Client: The target is a VapC family toxin, from a type II toxin-antitoxin system of Saprospirales; the sequence may be only one domain of it. The binder is a 63-residue minibinder.
Target sequence: MLIDSNIIIIASKLTNIGVLNYLKKREKALCASIVSKIEVLGYHQLKQVEKEFLNNFFNAIPILQLDAVVAEKAIELRQRKPLSLADSILAATALVNNLPLFTDNIKDYAGIKGLKLISVDDALSSS
Starting binder: SSPEMDKRFKAGMEEFRQKAKNMTPEEIAEYGRAMLLVGVVTASDELFEEMQRLKKELLEEAQ

Computed backbone of the complex, before any changes:
Amino acid sequence: MLIDSNIIIIASKLTNIGVLNYLKKREKALCASIVSKIEVLGYHQLKQVEKEFLNNFFNAIPILQLDAVVAEKAIELRQRKPLSLADSILAATALVNNLPLFTDNIKDYAGIKGLKLISVDDALSSS
Amino acid sequence: SSPEMDKRFKAGMEEFRQKAKNMTPEEIAEYGRAMLLVGVVTASDELFEEMQRLKKELLEEAQ
């Protein structure tokens, strides 16, 4: 399961305990894109203690790289739909690796063929 | 998680307890949320639940 940057931010700052419990049940299946690591750890308002804990979190899960295959897929997606650079890389990473994407912004990814999405509402209903 | 990860996490929980004495309720909540996120991938199910209880306890004491 590929975790959106925004889910990590929400879990670290405005935590819904149901989201944390959902992630805990799937701890061995969690991964993130290198884009999400950059976005989360690069946030300029991050307190030092938050940065230390978030760095430990990213060090404990697989970090999927932006390689040429993912980049080509992201290019195709951006040509079809107005996607941010980060969203295109996340969607492309999920598609290339056959992973569901966990996000709180379902509609940002709507209409992308073959992309499996998990919403916060889906996660809370299944827990 | 592993026994070594659990020992480190448990030591972090004790450190949190000590640091919380000089924190605002908002700071305790933020620190606790960050620890819980790390605990998703580093703590056993038992320690993860203990961390949730510790956060709640420290918030109540700070009021």
What does the site look like, and how does the binder cover it?

Consultant: Every statement here about binding rests on computed structures; none of it is measured. The site is mostly nonpolar, with the target's Leu20, Leu23, Phe53, Leu54, Phe57 and Ala60, and charged residues among them: Lys13, Lys24, Lys47, Glu27 and Glu50. The binder covers it mainly with helix 2, from Glu30 to Val41, while Phe48 and Gln52 on helix 3 reach the target's Leu20, Lys24 and Ile17. Each trial is compared with the working design, the best so far, and its replacements are kept only if it is predicted to do better.

Client: Trial 1 has Tyr31Asp and Leu37Phe, both on helix 2. Tyr31 lies on the target's Val49 and Phe53, Leu37 on its Ser12, Leu20 and Phe57. Gain, loss or no change?

Consultant: No change, by prediction, so the working design stays. Asp31 has no steady contact, while Phe37 spreads over the target's Ile8, Ala11, Ser12, Phe53, Leu54 and Phe57. The larger nonpolar side chain may make up for the lost tyrosine.

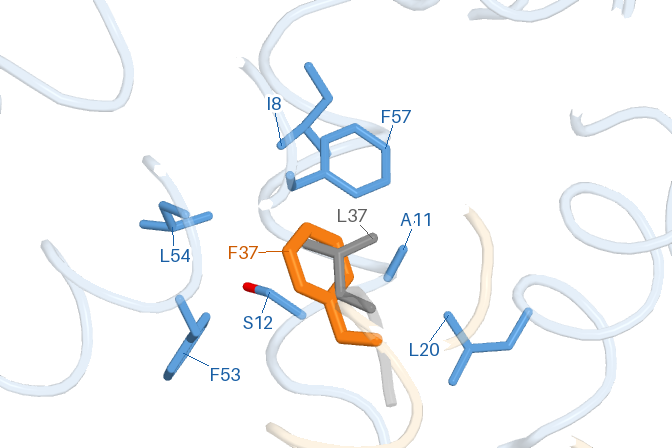
Close-up of Leu37Phe, old side chain gray and new one orange, with the target's Ile8, Ala11, Ser12, Leu20, Phe53, Leu54 and Phe57 in blue. The close-ups each come from a single predicted structure, whose polar contacts are dashed; only those that persist from model to model count as bonds in the text.

Client: Trial 2 pairs Arg33Asn on helix 2 with Lys55Arg on helix 3. Arg33 rests on the target's Ser12, Lys13 and Leu14 and hydrogen-bonds to the backbone of Lys13; Lys55 has no steady contact. Does this variant bind more tightly or more loosely than the working design?

Consultant: More tightly, according to the predictions, and both replacements carry forward. Asn33 keeps only Ser12, while Arg55 hydrogen-bonds to the target's Thr15. Removing a positive charge from beside Lys13 may help, but the pair is not separated.

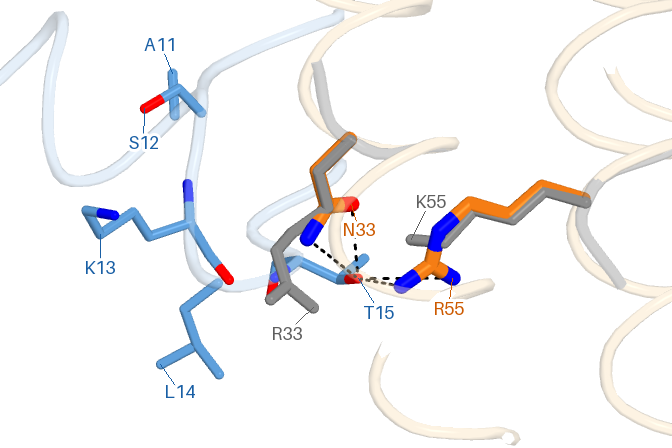
Close-up of Arg33Asn and Lys55Arg, with the target's Ala11, Ser12, Lys13, Leu14 and Thr15.

Client: Trial 3 makes Phe48Trp and Gln52Lys on helix 3. Phe48 touches the target's Leu20 and Lys24; Gln52 touches Ile17 and hydrogen-bonds to Asn21. Does the variant gain or lose affinity?

Consultant: Neither; predicted affinity is conserved, and the working design stands. Trp48 and Lys52 keep all those contacts, though Arg55 loses its bond to Thr15. Tryptophan, also large and aromatic, is probably a fair stand-in for phenylalanine.

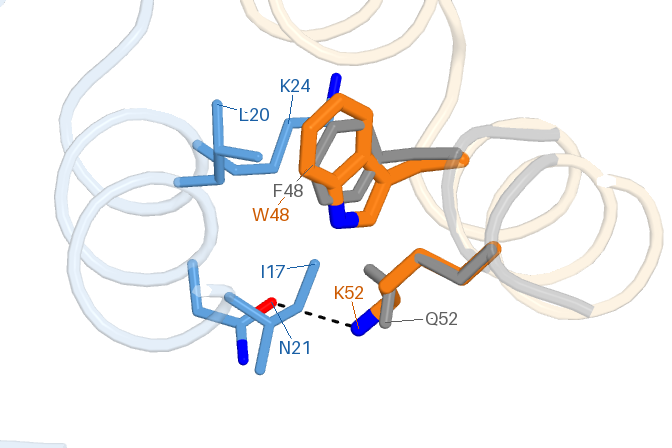
Close-up of Phe48Trp and Gln52Lys, with the target's Ile17, Leu20, Asn21 and Lys24.

Client: Trial 4 combines Leu37Glu with Gln52Arg. Leu37 lies against the target's Ser12, Leu20 and Phe57; Gln52 still holds Ile17 and Asn21. Gain, loss or no change?

Consultant: A large predicted loss. The model no longer settles on a clear binding position, so no new contacts can be read. A charged Glu37 facing Leu20 and Phe57 is a likely cause.

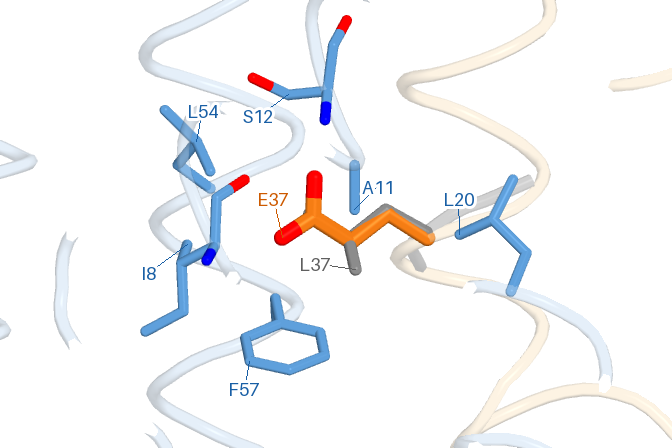
Close-up of Leu37Glu, with the target's Ile8, Ala11, Ser12, Leu20, Leu54 and Phe57.

Client: Trial 5 has Leu37Ala and Asp45Gly. Leu37 has the same three neighbors; Asp45, at the start of helix 3, sits near the target's Glu27, a like charge. Tighter or looser than the working design?

Consultant: Much looser, by prediction. Ala37 meets only the target's Ala11 and Ser12, and Gly45 just grazes Lys24. Alanine is probably too small to cover Leu20 and Phe57, though the glycine may contribute.

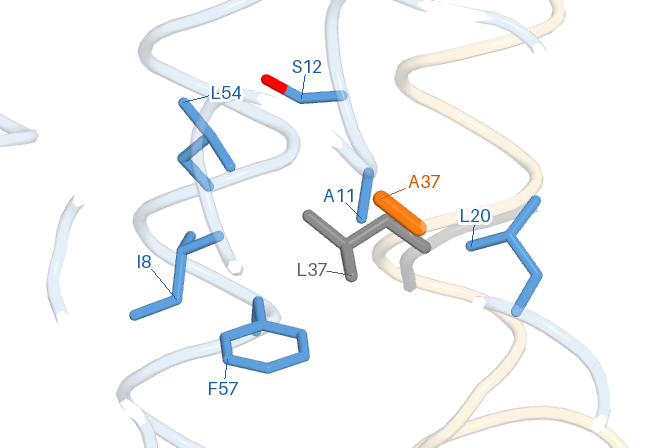
Close-up of Leu37Ala, with the target's Ile8, Ala11, Ser12, Leu20, Leu54 and Phe57.

Client: Trial 6 changes three helix 2 residues: Glu30Asn, Ala34Arg and Val40Ile. Glu30 forms a salt bridge with the target's Lys47 but sits near Glu50; Ala34 touches Phe53; Val40 touches Leu23, and its backbone hydrogen-bonds to Lys24. Does affinity rise or fall?

Consultant: It falls, by prediction. Arg34 gains a salt bridge with the target's Glu50, and Ile40 touches Leu23, Lys24 and Glu27. But Asn30 makes only glancing contact, and the backbone bonds from positions 39 and 40 to Lys24 disappear. Those losses may outweigh the new salt bridge.

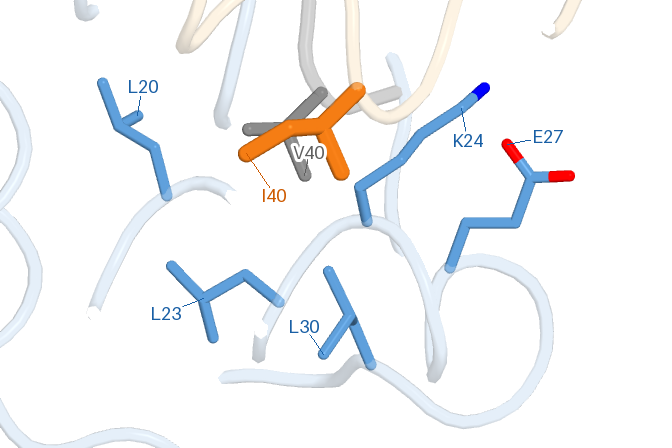
Close-up of Val40Ile, with the target's Leu20, Leu23, Lys24, Glu27 and Leu30.

Client: Trial 7 puts in two tryptophans, Leu37Trp and Val40Trp. Leu37 covers the target's Ser12, Leu20 and Phe57; Val40 has Leu23 and the backbone bond to Lys24. Gain, loss or no change?

Consultant: A large loss is predicted, with no dependable placement of the binder. Two such bulky side chains are probably too much for this stretch, but the trial cannot say which matters more.

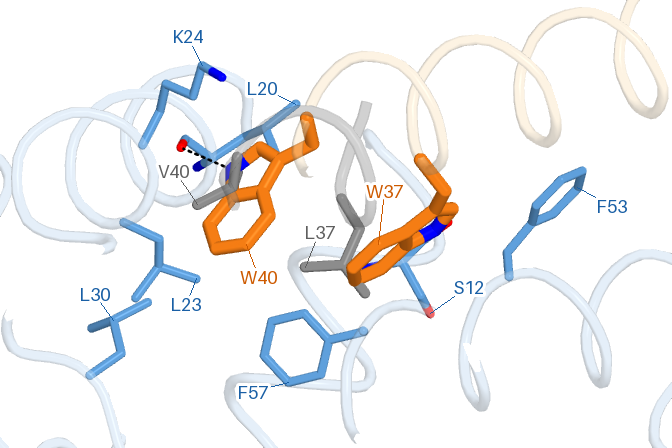
Close-up of Leu37Trp and Val40Trp, with the target's Ser12, Leu20, Leu23, Lys24, Leu30, Phe53 and Phe57.

Client: Trial 8 has Ala34Leu and Val41Arg. Ala34 touches the target's Phe53; Val41 lies on Phe57, Ala60 and Ile61. Does the variant bind more tightly or more loosely?

Consultant: More tightly, the predictions say, and both replacements are kept. Leu34 reaches the target's Ser12, Glu50, Phe53 and Leu54. Arg41 gives up Phe57 but forms a salt bridge with Glu27 and hydrogen-bonds to the backbone of Ala60. Greater nonpolar cover and a matched charge plausibly both help.

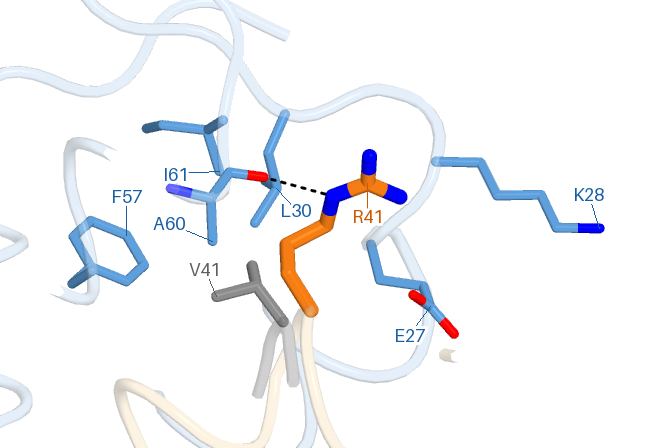
Close-up of Val41Arg, with the target's Glu27, Lys28, Leu30, Phe57, Ala60 and Ile61.

Client: Trial 9 makes Ser44Gln and Asp45Glu, where the loop meets helix 3. Ser44 only brushes the target's Lys24; Asp45 now has a salt bridge with Lys24, still near Glu27. Is affinity gained or lost?

Consultant: Lost, and by a wide margin, in the predictions. Gln44 and Glu45 both merely skim Lys24, and the salt bridge is gone. Glutamate has the same charge but is longer, so length may matter here; the contacts alone don't explain so large a drop.

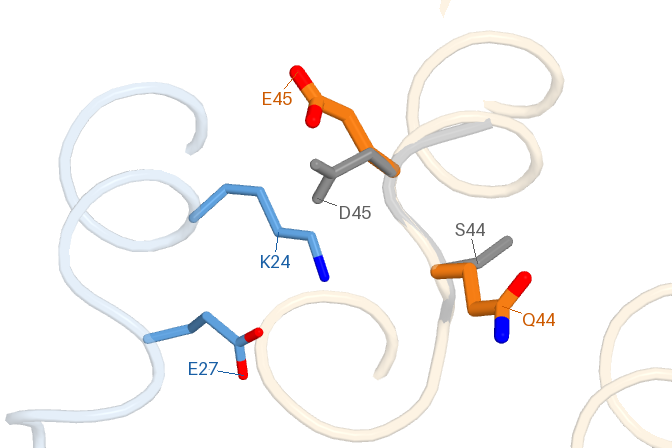
Close-up of Ser44Gln and Asp45Glu, with the target's Lys24 and Glu27.

Client: Trial 10 has Pro25Glu, Glu30His and Gln52Lys. Pro25 has no steady contact; Glu30 now pairs with the target's Lys13; Gln52 holds Ile17 and Asn21. Gain, loss or no change?

Consultant: A predicted gain, and all three carry forward. His30 lies on the target's Ser12, Lys13 and Glu50, with hydrogen bonds to Glu50 and the backbone of Ser12. Lys52 keeps its predecessor's contacts, and Glu25 still makes none. Asn33 and Arg55 also gain bonds to the backbones of Ala11 and Thr15. Removing a negative charge near Glu50 may help, but the three are not separated.

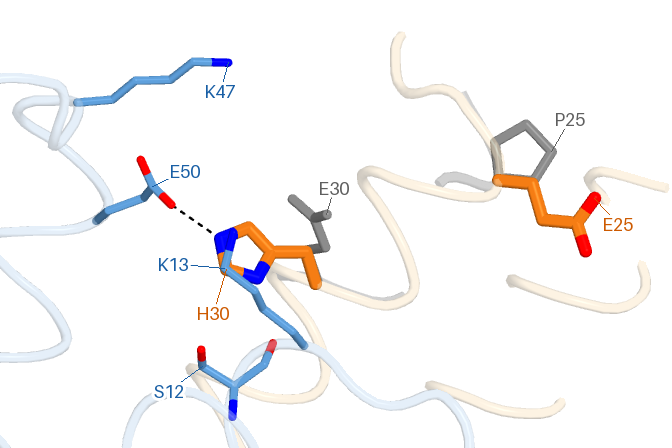
Close-up of Pro25Glu and Glu30His, with the target's Ser12, Lys13, Lys47 and Glu50.

Client: Trial 11 swaps neighbors on helix 2, Leu36Phe and Leu37Ile. Leu36 touches the target's Ile17 and Leu20; Leu37 touches Leu20 and Phe57. Tighter or looser?

Consultant: Far looser, as modelled. Phe36 keeps both contacts. Ile37 loses Leu20 but touches Ala11, Ser12, Leu54 and Phe57, while Asn33 loses its bond to Ala11. These changes don't account for the size of the loss.

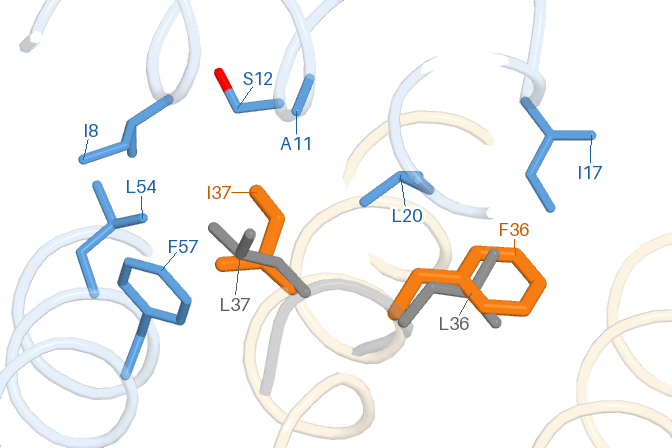
Close-up of Leu36Phe and Leu37Ile, with the target's Ile8, Ala11, Ser12, Ile17, Leu20, Leu54 and Phe57.

Client: Trial 12 has His30Tyr, Leu34Phe and Arg41Leu. His30 and Leu34 have the contacts just described; Arg41 now hydrogen-bonds to the backbones of the target's Glu27 and Ala60. Does the variant gain or lose affinity?

Consultant: It loses affinity, by prediction. Tyr30 drops the bond to Ser12, Phe34 keeps its neighbors, and Leu41 regains Phe57 but loses both backbone bonds. Leucine's side chain cannot hydrogen-bond, which probably contributes.

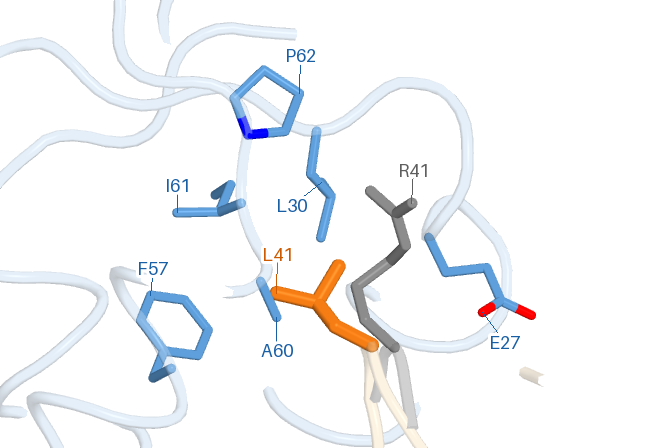
Close-up of Arg41Leu, with the target's Glu27, Leu30, Phe57, Ala60, Ile61 and Pro62.

Client: Trial 13 pairs Val38Phe with Phe48Gln. Val38 touches the target's Phe53 and Asn56; Phe48 touches Leu20 and Lys24. Gain, loss or no change?

Consultant: A predicted loss. Phe38 keeps only Asn56, and Gln48 only Lys24. Polar glutamine is probably a poorer partner for Leu20.

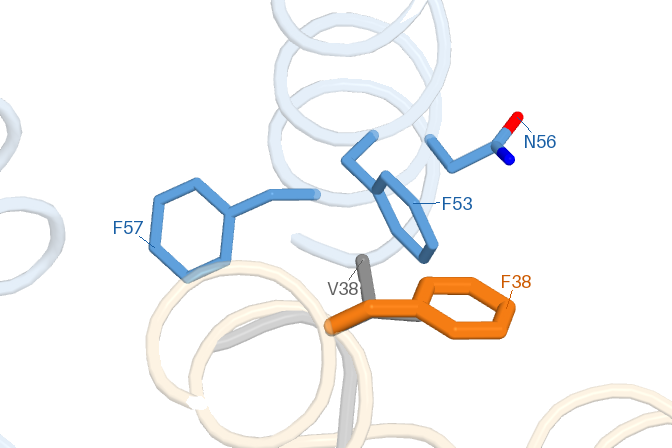
Close-up of Val38Phe, with the target's Phe53, Asn56 and Phe57.

Client: Trial 14 has Leu34Phe, Phe48Pro and Arg55His. Leu34 covers the target's Ser12, Glu50, Phe53 and Leu54; Phe48 covers Leu20 and Lys24; Arg55 bonds to the backbone of Thr15 and touches Ile17. Tighter or looser than the working design?

Consultant: Much looser, by prediction, and the binder's position is left uncertain. Proline tends to disrupt helices, so Pro48 is a likely contributor.

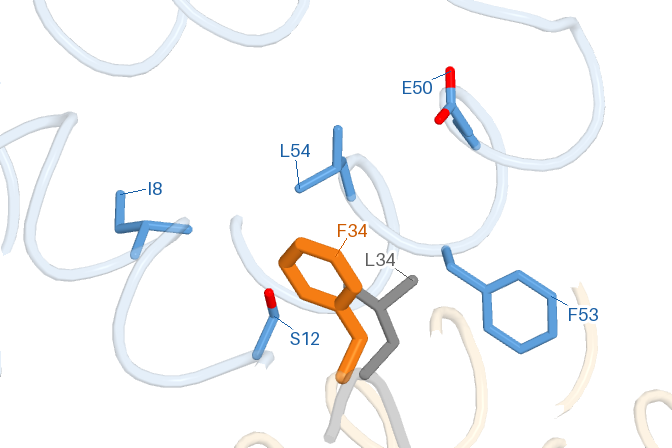
Close-up of Leu34Phe, with the target's Ile8, Ser12, Glu50, Phe53 and Leu54.

Client: Trial 15 makes Asn33Ser, Val40Leu and Arg41Lys. Asn33 bonds to the backbones of the target's Ala11 and Leu14; Val40 touches Leu23 and Glu27, with its backbone bond to Lys24; Arg41 bonds to the backbones of Glu27 and Ala60. Is affinity gained or lost?

Consultant: Lost, heavily, in the predictions. Ser33 touches only Ser12, Leu40 loses the backbone bond, and Lys41 keeps the bond to Glu27 but not Ala60. Serine's shorter side chain may explain part of this.

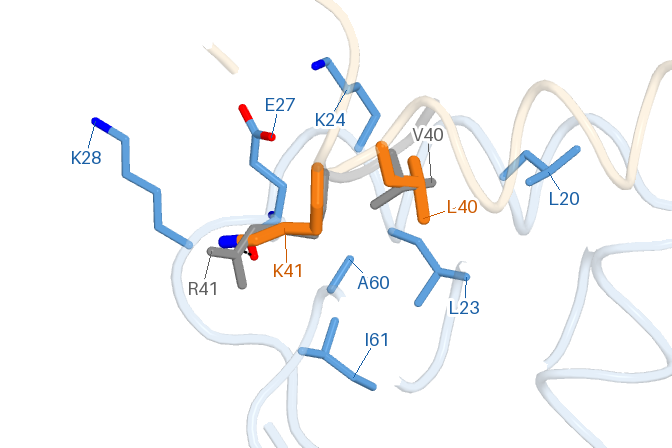
Close-up of Val40Leu and Arg41Lys, with the target's Leu20, Leu23, Lys24, Glu27, Lys28, Ala60 and Ile61.

Client: Trial 16 combines Leu37Glu with Ala43Gly. Leu37 touches the target's Leu20 and Phe57; Ala43, in the loop, hydrogen-bonds to Lys24 through its backbone. Gain, loss or no change?

Consultant: A large predicted loss, again without a trustworthy position for the binder. As in trial 4, a charge at 37 is a likely culprit, though Gly43 may add to it.

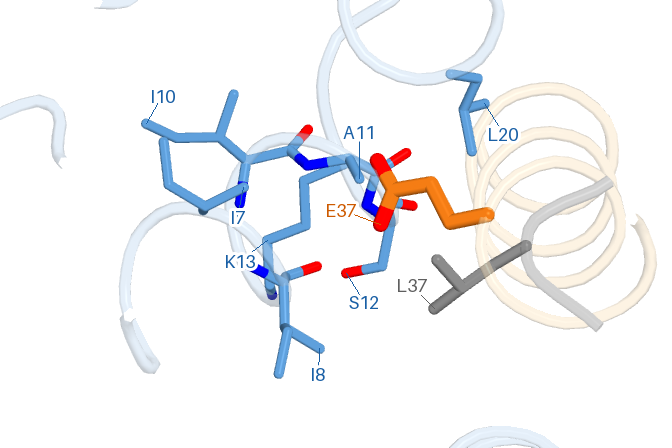
Close-up of Leu37Glu, the variant laid onto the earlier design's pose, with the target's Ile7, Ile8, Ile10, Ala11, Ser12, Lys13 and Leu20.

Client: Trial 17 has Tyr31Trp, Phe48Ile and Arg55Phe. Tyr31 touches the target's Val49; Phe48 touches Leu20 and Lys24; Arg55 bonds to the backbone of Thr15 and touches Ile17. Tighter or looser?

Consultant: Far looser, by prediction. Trp31 adds Phe53, but Ile48 loses Leu20, Phe55 finds no steady contact, and Asn33 loses both backbone bonds. Phenylalanine cannot replace arginine's hydrogen bond, which may be part of the cause.

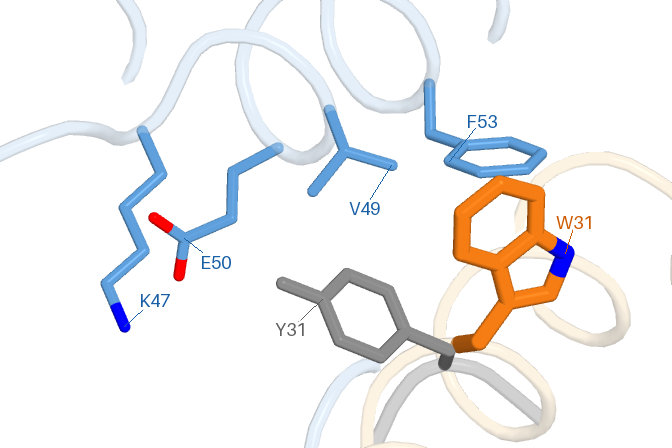
Close-up of Tyr31Trp, with the target's Lys47, Val49, Glu50 and Phe53.

Client: Which design comes out best overall?

Consultant: The working design set in trial 10, predicted to bind far better than the start. It carries Pro25Glu, Glu30His, Arg33Asn, Ala34Leu, Val41Arg, Gln52Lys and Lys55Arg.
Final binder: SSPEMDKRFKAGMEEFRQKAKNMTEEEIAHYGNLMLLVGVRTASDELFEEMKRLRKELLEEAQ

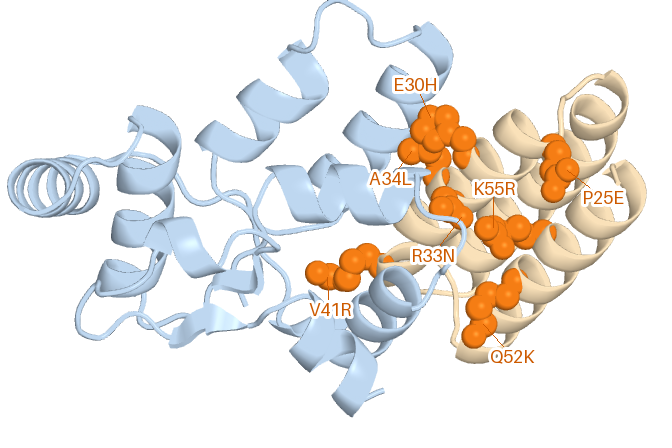
The whole final complex, target pale blue and binder pale orange, with the side chains that differ from the start as orange spheres.

Client: What does this target want from a binder?

Consultant: The predictions favor a nonpolar core on helix 2 with polar groups around it. Position 37 looks most demanding: leucine is favored, phenylalanine is tolerated in one pairing, and glutamate, alanine, tryptophan and isoleucine all appear in large losses. Leucine at 34 suits the target's Phe53 and Leu54; arginine or phenylalanine there appears only in losing combinations. Valine is the safest choice at 38 and 40, and a large aromatic at 48, facing Leu20.

Around that core, the predictions favor histidine at 30, near Glu50, and asparagine at 33, by Ser12. Arginine is favored at 41, by Glu27 and Ala60, and at 55, by Thr15. Aspartate at 45 suits Lys24, and lysine at 52 is at least tolerated. What to avoid is charge at 37, proline at 48, and trading away side chains that bond to the target's backbone. Since every trial combines replacements, the verdict on any single position stays tentative.